Interviewer: A tryptophan sits on a helix of our target, a Sel1 repeat protein from Candidatus Amoebophilus asiaticus, facing both helices of a 75-residue minibinder.

The target is MYQYGESVDKDYVKVVGWYQKAAAQGLARAQHNLGILYANGRGINKDEEQAVAWHQKAAEQGNMYAQNNLGDMYHKGWGVEKNDIKALKWYERAASQGDAEVQYNLERMYYNGWG

The starting binder is DDDERDAAARRRFARIYLELRLEIVEDLEEFLERKEEEAKDGDDDEREEIESLRAEIRRLKAYVKREMAEAEREQ

The two are predicted to dock like this:
Amino acid sequence: MYQYGESVDKDYVKVVGWYQKAAAQGLARAQHNLGILYANGRGINKDEEQAVAWHQKAAEQGNMYAQNNLGDMYHKGWGVEKNDIKALKWYERAASQGDAEVQYNLERMYYNGWG
Amino acid sequence: DDDERDAAARRRFARIYLELRLEIVEDLEEFLERKEEEAKDGDDDEREEIESLRAEIRRLKAYVKREMAEAEREQ
């Protein structure tokens, strides 16, 4: 299991450096995807707190995948203190954009009484 | 329940990984276009930086093409 979360792909090291510059210019998709890279440690040292910070920026711009991922991070306590109330809030914002997977996650929260 | 939720989250991250590479290519191509326009009269350092970015984009595109072709053969 640890080999999946700790692998660093050489092809990604330079790419991630350029992508950090693109995300800093405010492109929500780049911010969201940089959050994914930080969460998984691909081409950059794994850093769940940075993943939350970048996902938050993208989520605030309306990126529904970042909103969904931020919900996951609050639900599990990845990079932030676990908080199902915040998780539900972010899942609901993502679900309002009509993605079936996000709506499934929201249904899971309600069914299990989380949040 | 926690194990099921963790498994679903891990599958979402794994599935997104292939889509992530496609989106990174697209975003970096847009970023390259901006840098090329800004550096029309740029110095040698700016031109070198742009060529480095272009090379990395080309490598990533080739890698992504291979992954997609393999996925299509495997269904």

Designer: Every structure and outcome here is computed, not measured.

Interviewer: The first step is D2→F + E49→P + L53→Y. D2 grazes target K76. On the second helix, E49 and L53 lean against target W18, and E49 pairs with target K21. Does the binder get worse?

Designer: Yes, far worse in the prediction, with no reliable placement. Proline may disrupt the helix, but the substitutions can't be separated.

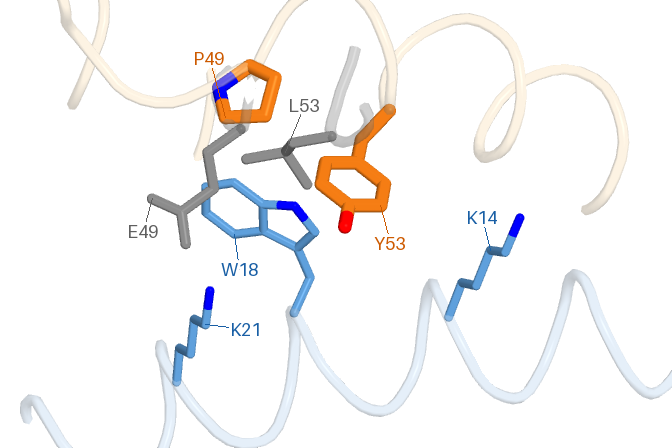
L53→Y and E49→P near target K14, W18 and K21, with old side chains gray, new ones orange and target residues blue. In every panel, a dashed line is a polar contact in that particular model; a bond that most other predictions lack is treated as absent in the text.

Interviewer: E49→Y alone changes that partner of W18 and K21. Good idea or bad?

Designer: Bad; predicted binding drops, and the placement is uncertain. Losing the charge pair may matter.

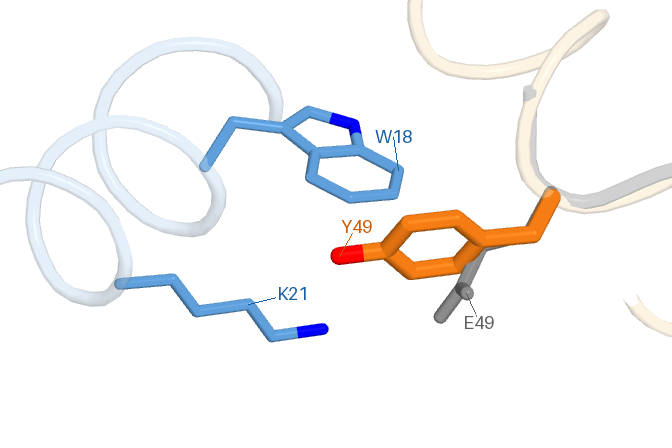
E49→Y overlaid on the earlier pose, near target W18 and K21.

Interviewer: F31, on the first helix, rests against target W18, K21, A22 and Q25. Does F31→I hold more firmly?

Designer: Less firmly, as modelled, with no dependable pose. Isoleucine, branched near the backbone, may fit this patch poorly.

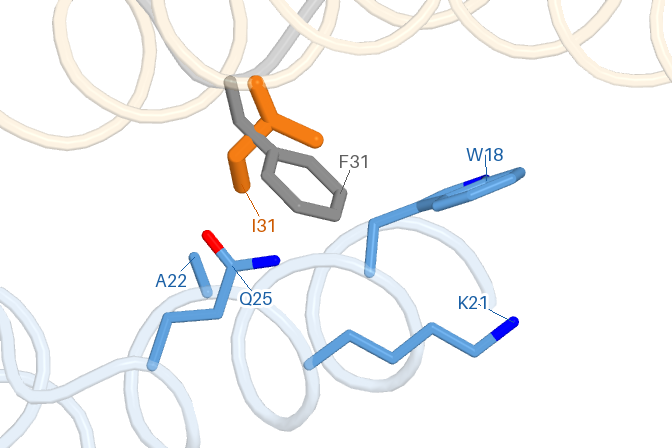
F31→I overlaid on the earlier pose, near target W18, K21, A22 and Q25.

Interviewer: D1 has no steady partner, R12 pairs with target D72 and E101, and L28 touches target W18 and Y19. Is D1→N + R12→Y + L28→K likely to strengthen binding?

Designer: No, it probably weakens it greatly, and no clear pose emerges. Lost salt bridges or a charge among aromatic rings could be responsible.

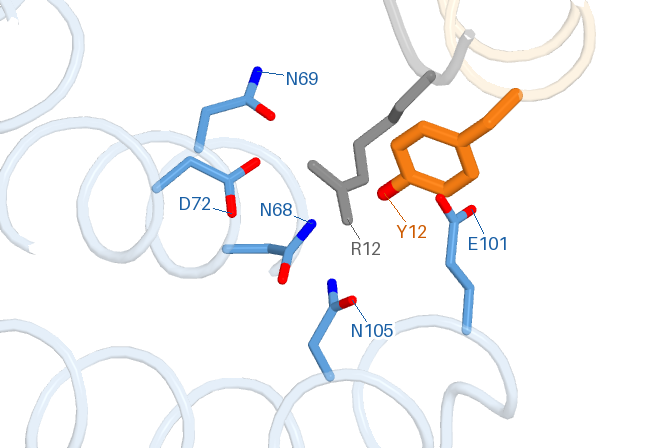
R12→Y overlaid on the earlier pose, near target D72 and E101.

Interviewer: I24, on the first helix, touches target Y19. How does I24→M fare?

Designer: Far better in the prediction, so it becomes the working design. Methionine still touches Y19, while binder R5 loses its links to target D72 and Y91. Those contacts don't explain the gain; a flexible, unbranched chain may simply fit better.

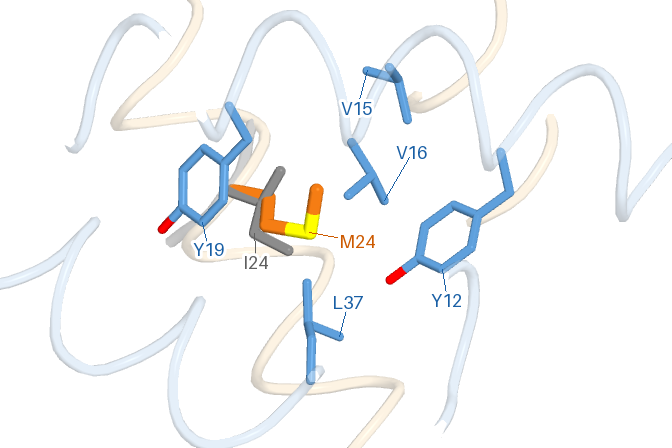
I24→M among target V15, Y19 and L37.

Interviewer: Binder R21 touches target Y12, F31 covers the W18 patch, and R34 hydrogen-bonds to target Q25. Is R21→K + F31→L + R34→K a worse binder?

Designer: No, it's predicted to bind about the same, and isn't kept. The lysine at 21 nears the like-charged target R42, and the other two make only glancing contact. Apparently the ring at 31 isn't indispensable.

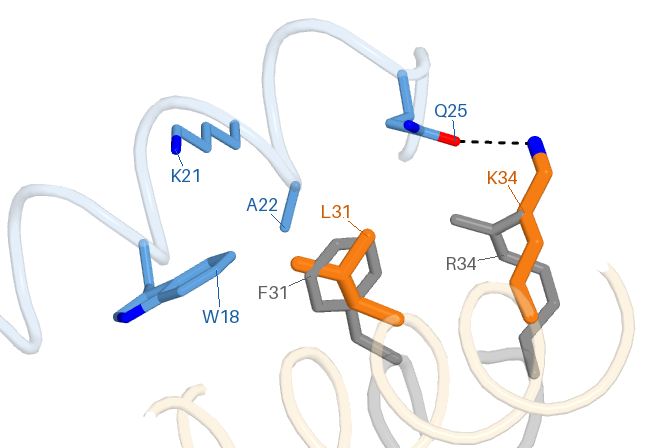
F31→L and R34→K near target W18, A22 and Q25.

Interviewer: L20 nestles against target N33, I36 and L37, R21 against Y12, and E26 pairs with target R29. Is L20→A + R21→F + E26→P a good idea?

Designer: No, predicted binding collapses, leaving no trustworthy pose. Shrinking the leucine or putting proline in the first helix could each do it.

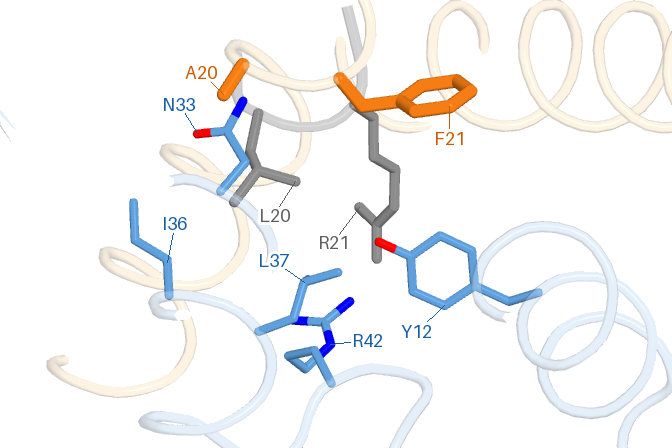
L20→A and R21→F overlaid on the earlier pose, near target Y12, I36 and L37.

Interviewer: Y17, on the first helix, lies against target N40 and R42, hydrogen-bonding to N40. Does Y17→F give a firmer grip?

Designer: Yes, by prediction, and it joins the working design. The ring keeps both neighbours and adds target I36, although binder R34 loses its bond to Q25. Nonpolar contact seems worth more here than the hydroxyl.

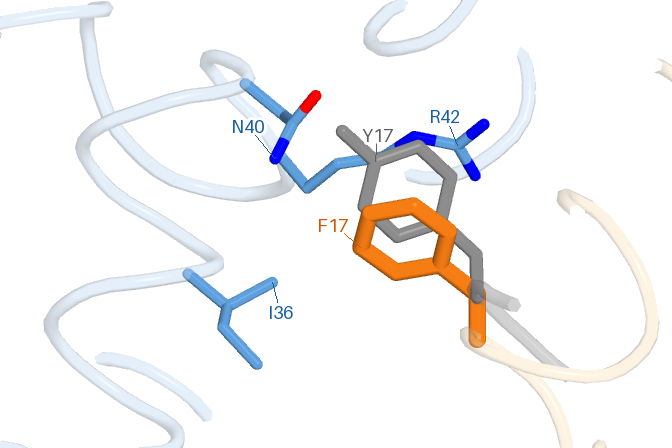
Y17→F near target I36, N40 and R42.

Interviewer: R34 now only brushes Q25. Is R34→F likely to help?

Designer: It's probably neutral, so arginine stays. The ring settles against Q25, but contact with this polar edge seems to add little.

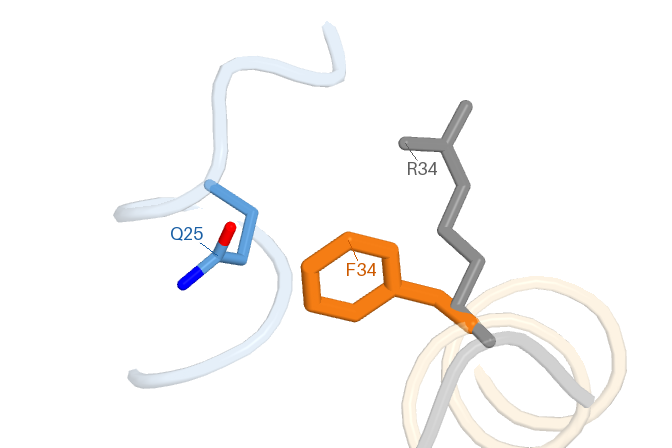
R34→F beside target Q25.

Interviewer: M24 rests on target Y19. How does the reversal, M24→I, fare?

Designer: Far worse, as computed. Isoleucine touches Y19 and L37, while binder F17 loses I36. Methionine wins both comparisons, suggesting that shape matters beyond greasiness.

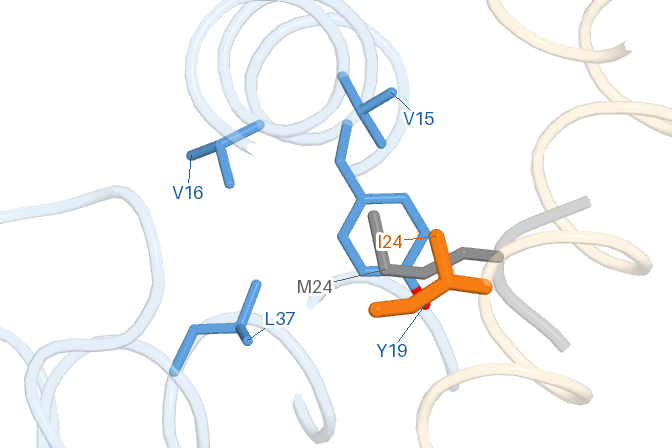
M24→I among target V15, Y19 and L37.

Interviewer: L20 still sits against N33, I36 and L37. Does L20→R make a worse binder?

Designer: Yes, much worse by prediction. Arginine finds no steady partner, and F17 loses I36, N40 and R42, despite new contacts elsewhere. This largely nonpolar spot probably can't accommodate a charge.

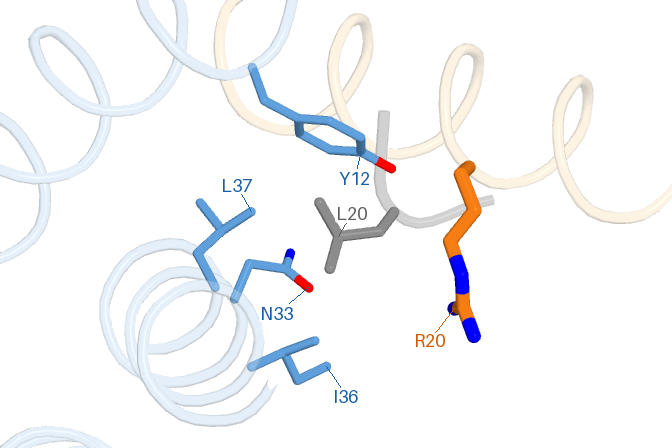
L20→R near target N33, I36 and L37.

Interviewer: On the second helix, R47 has no steady partner, L60 touches target V15, and Y63 skims target V8. R47→Q + L60→F + Y63→L: good or bad?

Designer: Good; predicted affinity rises, and all three are carried forward. Q47 stays unengaged, F60 meets target Y12 and V15, and L63 meets D11 and Y12. Binder E67 gains a hydrogen bond to Y12, E56 one to V15's backbone, and M24 reaches L37, though F17 loses I36 and N40. Enclosing Y12 may explain the gain, but no substitution earns individual credit.

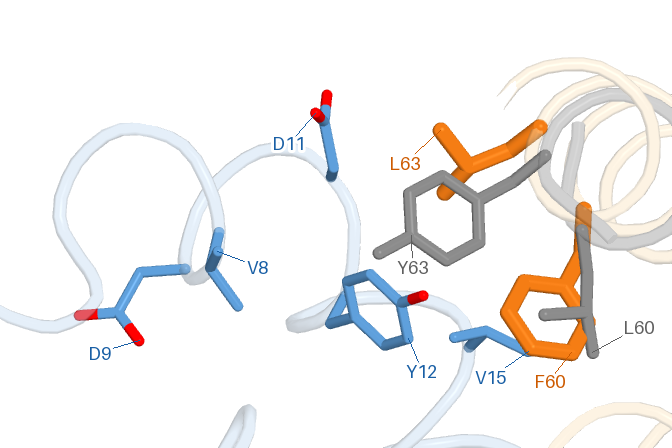
L60→F and Y63→L near target D11, Y12 and V15.

Interviewer: M24 now touches target V15, Y19 and L37. Does M24→W hold more firmly?

Designer: Far less firmly, in the model. Tryptophan adds target Y12 and V16, but binder L20 loses L37. The bulky ring probably crowds the pocket.

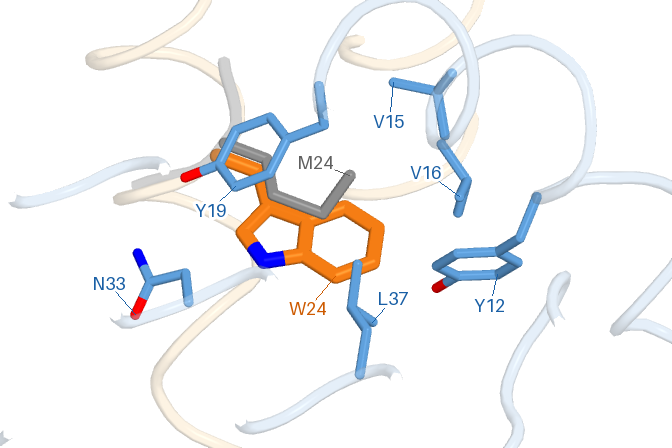
M24→W among target Y12, V15, V16, Y19 and L37.

Interviewer: S52, on the second helix, hardly reaches W18. Is S52→D likely to strengthen binding?

Designer: No, it's probably neutral, and isn't kept. Aspartate is just as marginal, presumably too peripheral to matter.

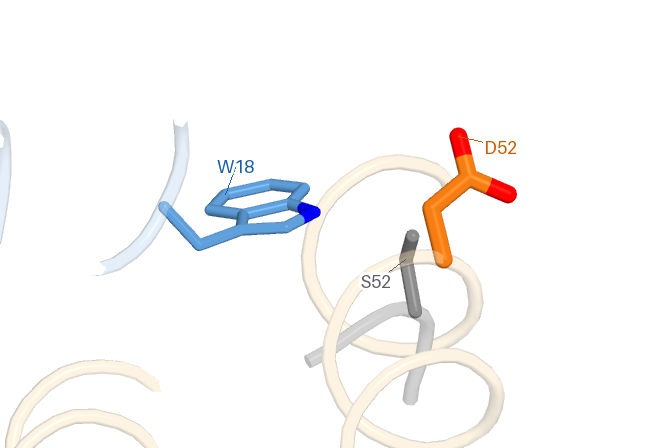
S52→D beside target W18.

Interviewer: Binder D27 hydrogen-bonds to target Y19 and pairs with R29, R34 grazes target Q25 and L27, and L63 touches D11 and Y12. How does D27→E + R34→L + L63→F fare?

Designer: Far worse in the prediction, and the binder shifts. E27 keeps the salt bridge but loses the Y19 hydrogen bond, L34 has no steady contact, and F63 retains only Y12. Binder F31 also loses W18, and E67 its bond to Y12. Glutamate's extra length may misalign things, though it isn't tested alone.

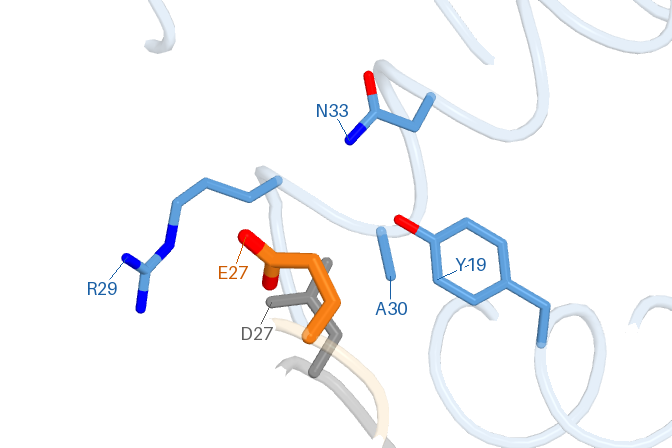
D27→E near target Y19 and R29.

Interviewer: E30 skims target L27. E56 touches target K14, V15 and W18, and it and R59 hydrogen-bond to the backbones of V15 and D11, respectively. Is E30→L + E56→S + R59→K a worse binder?

Designer: No, predicted binding is about the same, so the working design stands. L30 remains marginal, S56 hydrogen-bonds to W18, and K59 forms a salt bridge with D11. These may offset F31 losing W18, and L63 and E67 loosening from Y12.

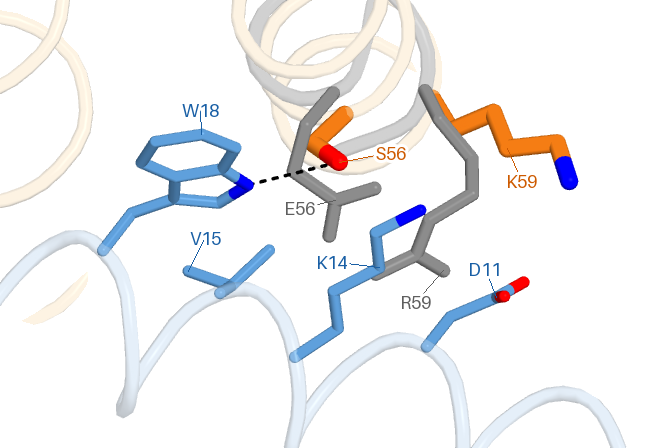
E56→S and R59→K near target D11, K14, V15 and W18.

Interviewer: Which design is best overall?

Designer: The one carrying Y17→F + I24→M + R47→Q + L60→F + Y63→L. It has a confidently modelled interface and is predicted to bind far better than the start.

Its sequence is DDDERDAAARRRFARIFLELRLEMVEDLEEFLERKEEEAKDGDDDEQEEIESLRAEIRRFKALVKREMAEAEREQ

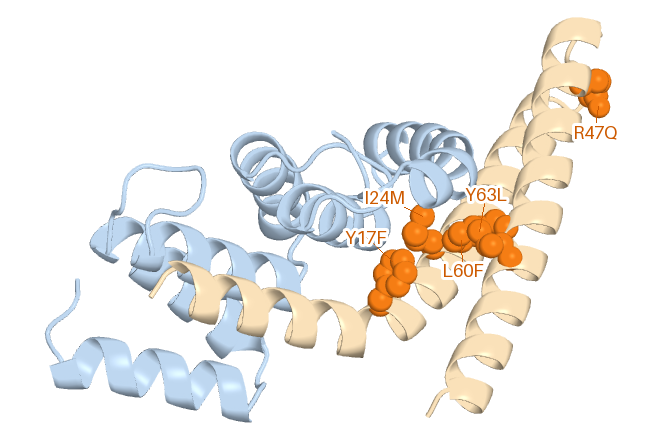
The final complex, with the target pale blue, the binder pale orange and side chains differing from the start as orange spheres.

Interviewer: So what does this target want?

Designer: The predictions favor a nonpolar stripe along the binder's first helix: phenylalanine at 17, leucine at 20 against target I36 and L37, and flexible methionine at 24 against V15, Y19 and L37. Binder L28, F31, E49 and L53 surround target W18, while F60, L63 and E67 gather around target Y12. Acidic binder residues E26 and D27 pair with target R29, and D27 also hydrogen-bonds to Y19.

The predictions argue against arginine at 20, isoleucine or tryptophan at 24, isoleucine at 31 and tyrosine at 49. Helical prolines and a longer acid at 27 are suspect, though tried only in combinations. Edge positions 34 and 52 appear to offer little.